The target was an EthD domain-containing protein from Bacteroidota.

Target sequence: MIKFTFLVQKLPGMSLDEFVDYHKNKHAPLFCSIPETELYVRKYVVNHPIVAEGFPKPIYDAVVEISFDSFEDFNTFFSSENYLTKVHPDEPNFFDTSNYIAMANNETVVKAGA

Starting nanobody, numbered sequentially along the chain: QVQLVESGGGLVQAGDSLTLSCAASGRTDSIKVMGWFRQHPGKEREFVASIIWSNGYTYYADSVKGRFTISRDDVKNMVYLQMNSLKPEDTAVYYCAASLIVGGMESPNNFAYWGQGTQVTVSS

Structure prediction before any mutation:
């Protein structure tokens, strides 16, 4: 299982609260609504960085983690008809699609959650 | 391990058409997305068009929709940009780019391979 991480910034004209609300309540449900998500996506987590005392101000507005069984499944999902026609067109409604970063990760669970 | 070579740039008049070509060599079997980006003087690279290799699905920047067409020849490992109704604001260095992943097709950050660029100049 491979974890893919996406670092995104909100649209400049959107407030952080509007961005978080859209991501959680519009885009994420849309992402989950297509059949390809059930077929290929093993885990889908959205993280919204916060301003926390003593930490540097975040430069990204979301850190998205999506897990697949393989690079092949990742590429198949993101080239699928329902993703391309239903999910992808929604992306420019809330984040800067011209400047986000994608990376692949090997995940090692050093200590499991309680 | 992927090399990209652009050709077809030049000087044209406003309203003219021009076709850019990009030849891919090396590990071309691994390419998932081909795209065109452009860089205006003093600006960062901006997205123009991209094509998913496996299914031919295309995306265009709003500024070029209806005027530019991206296409591919998967036998020759070529991608083309047909530019019609050229405007002075289309003047830029045009770069061919390739990605081994499908995600992030509009973001230059997610393209690992780049050509040297070809100059397009549109005079009024």
């Amino acid at each position: 299982m491979i974890k893919f991480t996406f670092l995104v910034q909100k649209l400049p004209g959107m407030s952080l609260d509007e961005f978080v609300d859209y991501h959680k309540n519009k885009h994420a449900p849309l992402f989950c609504s297509i059949p390809e998500t059930e077929l290929y996506v093993r885990k889908y987590v959205v993280n919204h960085p916060i301003v926390a005392e003593g930490f540097p101000k975040p430069i990204y507005d979301a850190v998205v983690e999506i897990s697949f069984d393989s690079f092949e499944d990742f590429n198949t999902f993101f080239s699928s008809e329902n993703y391309l026609t239903k999910v992808h067109p929604d992306e420019p409604n809330f984040f800067d699609t011209s400047n986000y970063i994608a990376m692949a990760n090997n995940e090692t669970v050093v200590k499991a959650g309680a | 391990q992927v090399q990209l070579v652009e050709s077809g740039g030049g000087l044209v008049q406003a309203g003219d058409s021009l076709t850019l070509s990009c030849a891919a060599s090396g590990r071309t079997d691994s390419i998932k997305v081909m795209g065109w980006f452009r860089q205006h003087p003093g600006k960062e690279r901006e997205f123009v068009a991209s094509i998913i290799w496996s299914n031919g699905y295309t995306y265009y920047a709003d500024s070029v929709k209806g005027r530019f067409t991206i296409s591919r020849d998967d036998v020759k490992n070529m991608v083309y940009l047909q530019m019609n109704s050229l405007k002075p604001e289309d003047t830029a260095v045009y770069y061919c780019a390739a990605s081994l992943i499908v995600g992030g097709m509009e973001s230059p950050n997610n393209f690992a391979y780049w050509g040297q660029g070809t100059q397009v100049t549109v005079s009024s």

All structures and binding effects described here were predicted by computation, not measured in experiments.

## Candidate 1: Y57R

In the binder's CDR2, Y57 lay against target L84 and hydrogen-bonded to its backbone. With arginine there, the modelled interaction got weaker, and the starting design remained the reference. R57 still touched L84 but lacked the hydrogen bond, which may explain the loss.

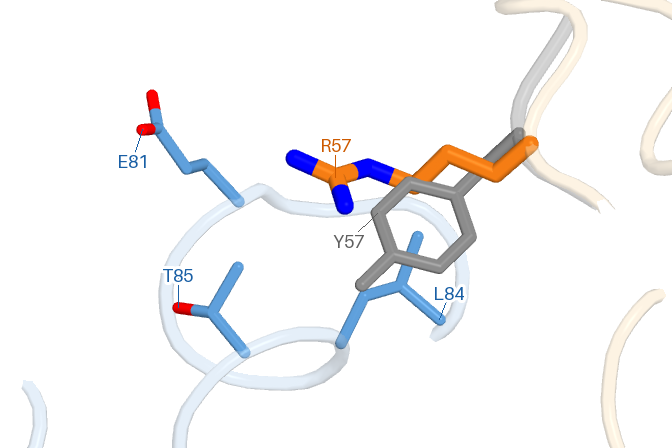
Y57R near target E81, L84 and T85, with the old side chain gray, the new one orange and target residues blue. In every panel, a dashed line is a polar contact in that particular model; the discussion ignores those that don't recur across predictions.

## Candidate 2: V102I

V102 in CDR3 nestled against target N75, F78 and S79, its backbone hydrogen-bonded to N75. Isoleucine came out about level in the prediction and was not kept. It made the same contacts, so its extra carbon apparently added little.

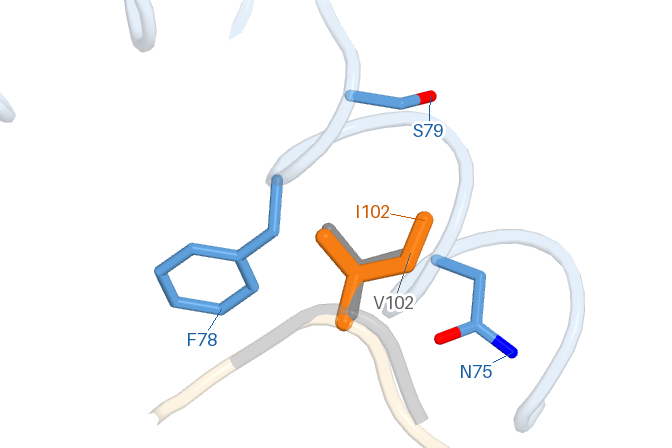
V102I beside target N75, F78 and S79.

## Candidate 3: Y57Q/Y59E/N110D

Both CDR2 tyrosines touched target L84, Y59 also met target H88, and N110 in CDR3 hydrogen-bonded to the target backbone at Y100 and A102. This candidate came out far behind in the prediction. It could not be placed reliably, perhaps because two aromatic surfaces were gone, but no single mutation could be blamed.

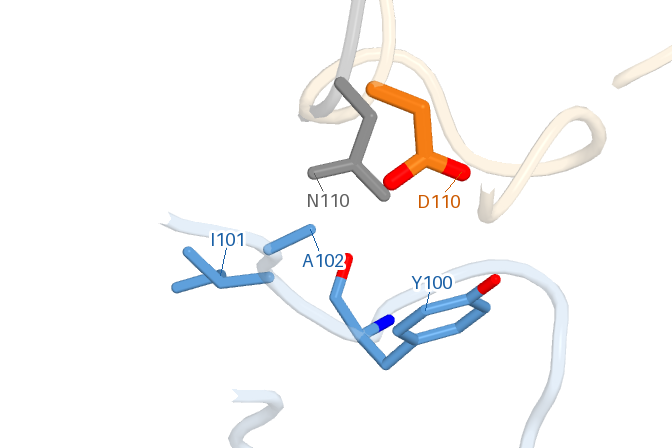
N110D, overlaid on the reference pose, near target Y100, I101 and A102.

## Candidate 4: I52V/V102P/S107D

I52 in CDR2 touched target S79 and L84, V102 hydrogen-bonded to target N75, and S107 in CDR3 lay along the target's S98–Y100 loop. The modelled interaction became much weaker, with no dependable pose. Proline's constrained backbone and aspartate's charge were both possible causes.

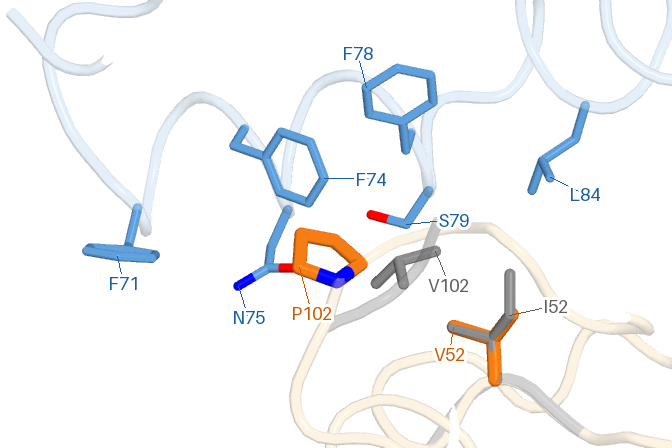
V102P and I52V, overlaid on the reference pose, with target F71, F74, N75, F78, S79 and L84.

## Candidate 5: I52P/N55E/G103R

In CDR2, I52 touched target S79 and L84, and N55 hydrogen-bonded to the S79 backbone. G103 in CDR3 only grazed target F74, F78 and Y100. The prediction put this combination far behind. Its placement was too uncertain for contacts to explain why.

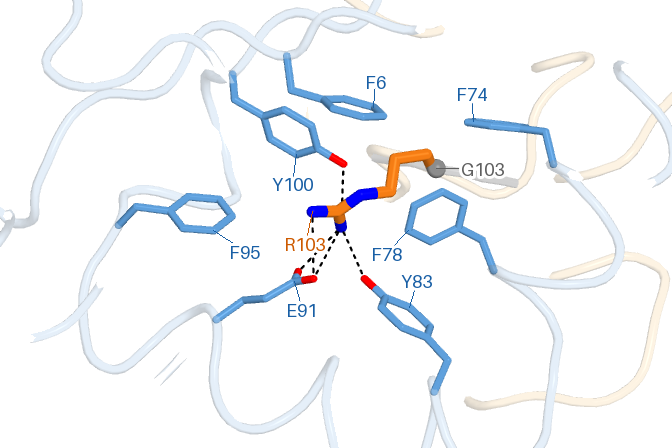
G103R amid target residues including F6, F74, F78 and Y100.

## Candidate 6: L100K/I101V/E106R

Within CDR3, L100 skimmed target N75, I101 rested on target F74, and E106 hydrogen-bonded to target H88. Together the mutations weakened the modelled interaction. R106 kept the bond and added packing against target H88, P92 and T97, while binder S107 lost its packing against target S98. These contacts gave no clear cause.

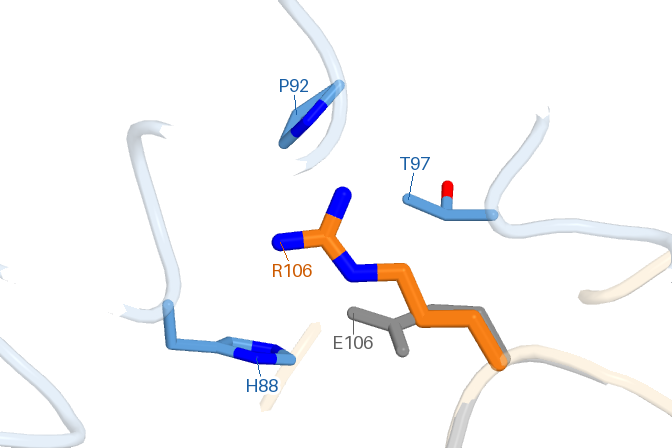
E106R beside target H88, P92 and T97.

## Candidate 7: G103P

Lacking a side chain, binder G103 had made only faint contact with target F74, F78 and Y100. Proline strengthened the modelled interaction, and this candidate became the reference. Its ring settled against target F6, F74 and F78, probably covering nonpolar surface while also stiffening CDR3.

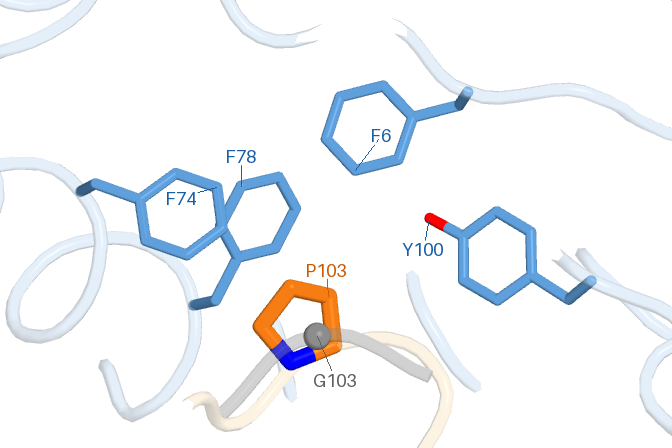
G103P among target F6, F74, F78 and Y100.

## Candidate 8: P103W

The binder's new proline sat against target F6, F74 and F78. Tryptophan in its place came out far behind in the prediction. It reached target Y100 and A102 as well, but binder Y57, M105 and S107 each lost a contact, suggesting that its bulk disturbed the surrounding fit.

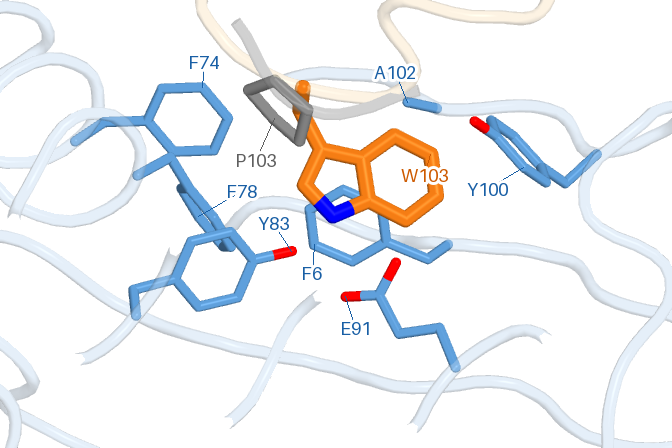
P103W with target residues including F6, F74, F78, Y100 and A102.

## Candidate 9: G104L

G104 in CDR3 only brushed target Y100 in the reference. The modelled interaction got much weaker with leucine. L104 pressed against target F6 and Y100, but binder S107 and N110 lost hydrogen bonds to the target backbone. The added side chain may have pushed CDR3 out of position.

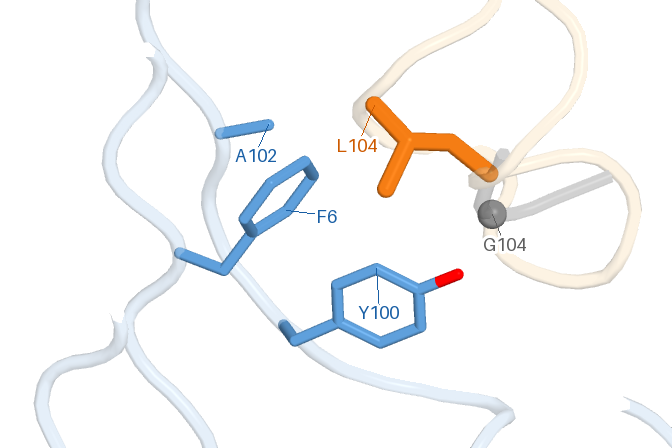
G104L near target F6, Y100 and A102.

## Candidate 10: K32T

K32 in CDR1 leaned on target N75. Threonine left the modelled interaction essentially unchanged, so the reference stood. T32 gave up that contact and scarcely reached target S79, implying that the lysine contributed little.

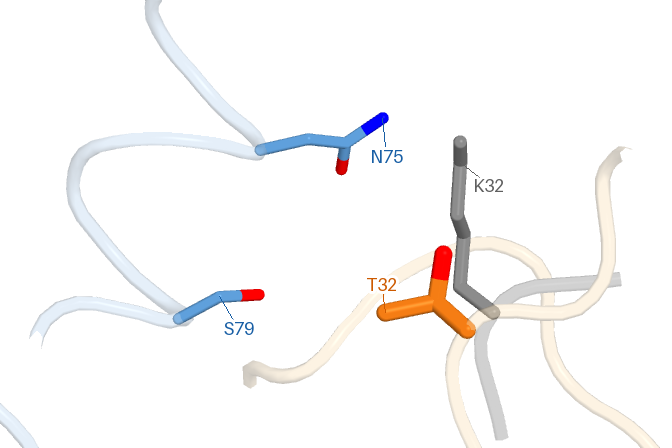
K32T near target N75 and S79.

## Candidate 11: N110V

Binder N110 hydrogen-bonded to the target backbone at Y100 and A102. Valine came out ahead in the prediction and joined G103P in the reference. It hardly touched either residue, but packing returned between binder I52 and target S79, and between binder V102 and target N75. Better seating elsewhere may have outweighed the lost bonds.

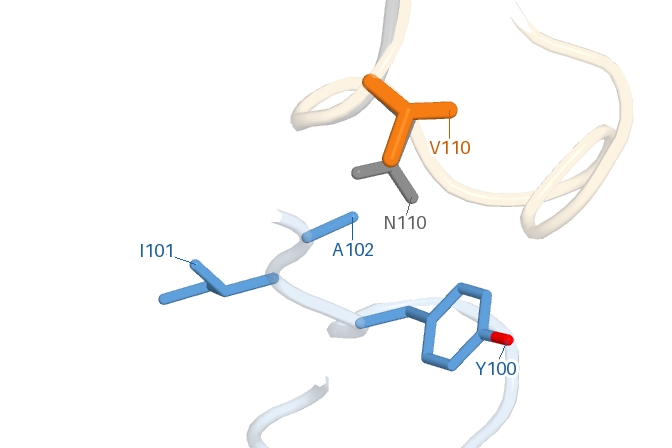
N110V beside target Y100, I101 and A102.

## Candidate 12: Y57H/I101Y/N109P

Binder Y57 and I101 rested on target L84 and F74, respectively, while N109 in CDR3 hydrogen-bonded to target N99. Replacing all three made the modelled interaction much weaker. No trustworthy pose emerged, and the loss of the asparagine's amide was only one possible reason.

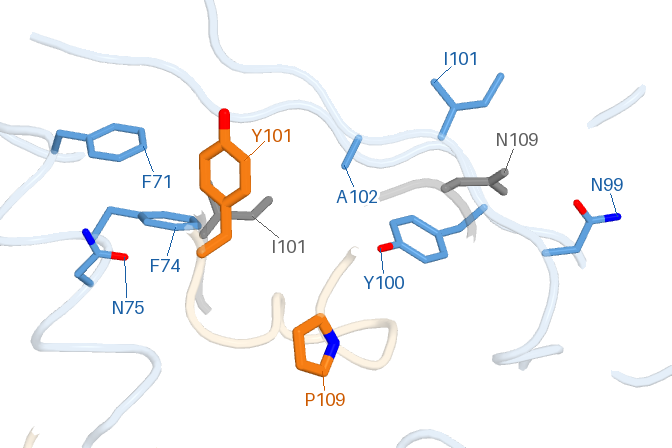
I101Y and N109P with target residues including F74, N99 and Y100.

## Candidate 13: I52S

Binder I52 spanned target S79 and L84. Serine fell far behind in the prediction. Small and polar, it held no lasting contact with the target, suggesting that this site needed nonpolar bulk.

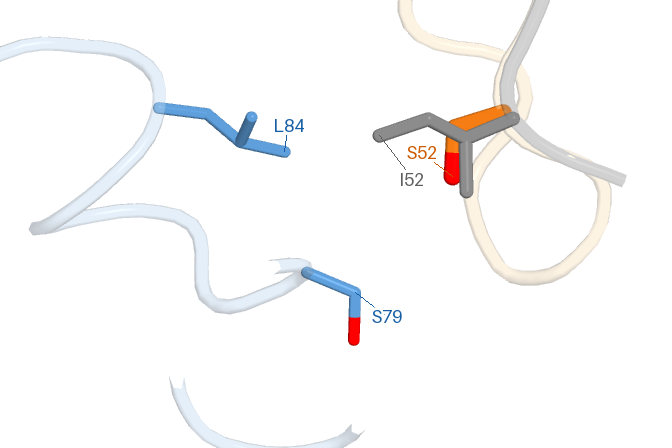
I52S near target S79 and L84.

## Candidate 14: N55D

Binder N55 hydrogen-bonded to the backbone of target S79. The modelled interaction weakened with aspartate. That bond disappeared, as did the contacts between binder V102 and target N75. Asparagine can donate a hydrogen bond to a backbone carbonyl whereas charged aspartate cannot, which probably mattered here.

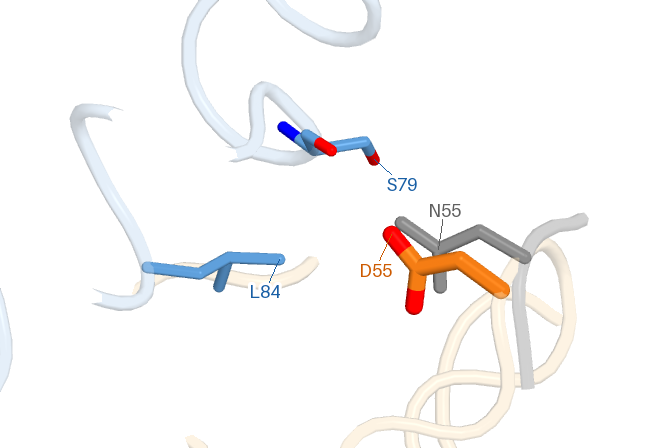
N55D beside target S79 and L84.

## Candidate 15: Y59F/L100F/S107N

In the reference, Y59 touched target H88, L100 grazed target N75, and S107 lay against target S98 and Y100, hydrogen-bonding to both backbones. This candidate came out ahead in the prediction, and all three mutations entered the reference.

F59 added contact with target L84, F100 stayed peripheral, and N107 kept the packing and the bond to target Y100. The less polar ring at 59 may have suited the target's leucine, but none of these mutations was tested alone.

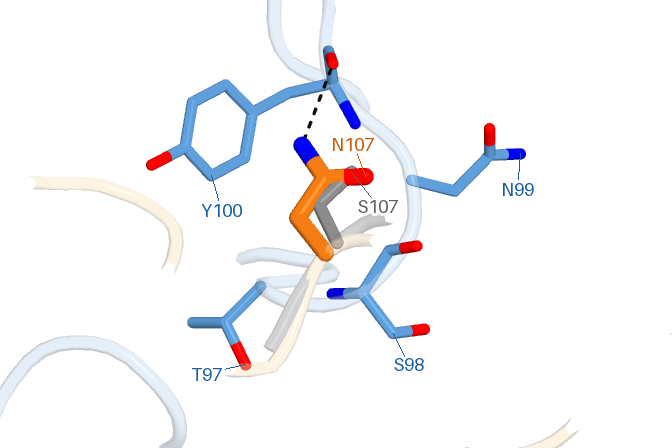
S107N along target T97, S98, N99 and Y100.

## Candidate 16: V102W/P103W/P108H

Binder V102 and P103 together covered target F74, N75, F78 and S79, while P108 in CDR3 skimmed target S98. A much weaker modelled interaction followed. W103 extended to target F4 and M103, but binder K32 lost target N75 and binder E106 lost target T97. Crowding seemed likely, given the earlier result for P103W alone.

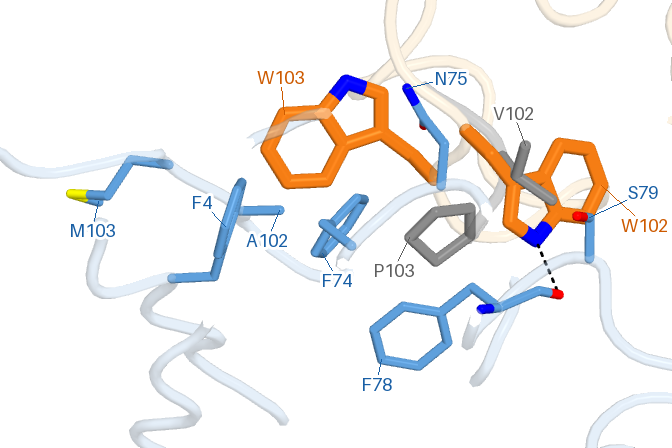
P103W and V102W with target residues including F4, F74, N75, F78 and M103.

## Candidate 17: Y57N/N107D/N109F

Binder Y57 covered target L84, while N107 and N109 hydrogen-bonded to the target's S98–Y100 loop. In the prediction, the candidate finished far behind. D107 still bonded to that loop, but N57 barely reached L84, and F109 traded its hydrogen bonds for contact with target I101. Either loss could have contributed.

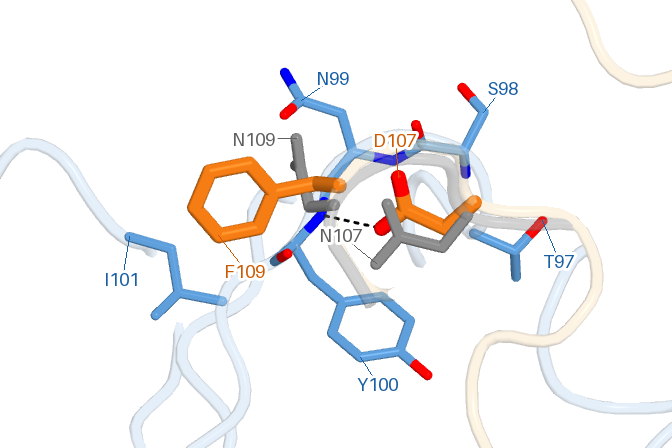
N107D and N109F along target T97, S98, N99, Y100 and I101.

## Candidate 18: V102Y

Binder V102 fitted against target N75, F78 and S79. Tyrosine made the modelled interaction much weaker. It touched the same residues but lost the backbone hydrogen bond to N75, and binder K32, F59 and E106 also lost contacts. Since isoleucine had been tolerated, the aromatic ring was probably too large to fit without disturbing the wider interface.

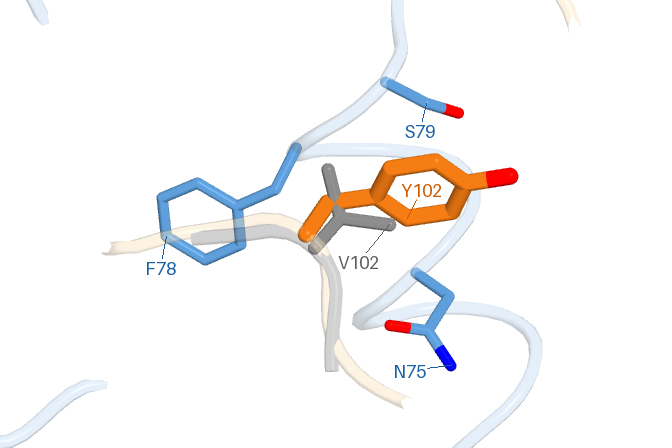
V102Y against target N75, F78 and S79.

## What the predictions favored

Candidate 15, carrying Y59F/L100F/G103P/S107N/N110V, was the best overall. It came out far ahead of the starting design in the prediction, with a confidently modelled interface.

Final sequence: QVQLVESGGGLVQAGDSLTLSCAASGRTDSIKVMGWFRQHPGKEREFVASIIWSNGYTFYADSVKGRFTISRDDVKNMVYLQMNSLKPEDTAVYYCAASFIVPGMENPNVFAYWGQGTQVTVSS

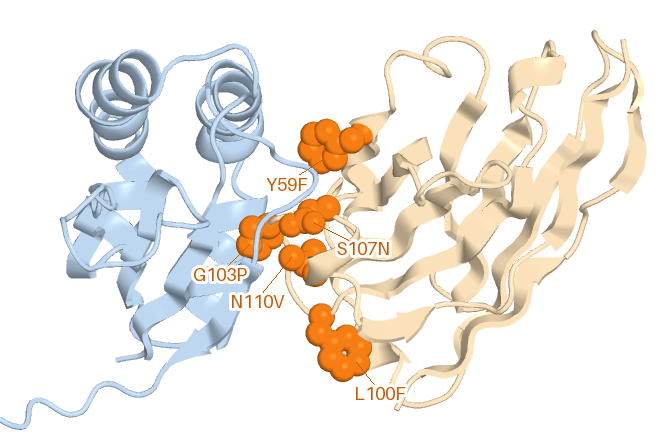
The final complex, with the target pale blue, the binder pale orange and side chains that differ from the start as orange spheres.

The predictions favored compact nonpolar side chains on the target's F74–S79 helix: valine or isoleucine at binder position 102 and proline at 103, flanked by I101 and G104. In CDR2, they favored nonpolar bulk at 52, a hydrogen-bond donor at 55 and aromatic rings at 57 and 59, together covering target S79, L84 and H88.

Binder E106, N107 and N109 supplied hydrogen bonds to target H88 and the T97–Y100 loop, although these positions, like 59 and 101, were only changed in combinations. At 110, valine was preferred to a hydrogen-bonding asparagine.

The changes to avoid, as modelled, were large aromatics at 102 or 103, leucine at 104, serine at 52, aspartate at 55 and arginine at 57. Bulkier side chains often reached more of the target while costing contacts elsewhere.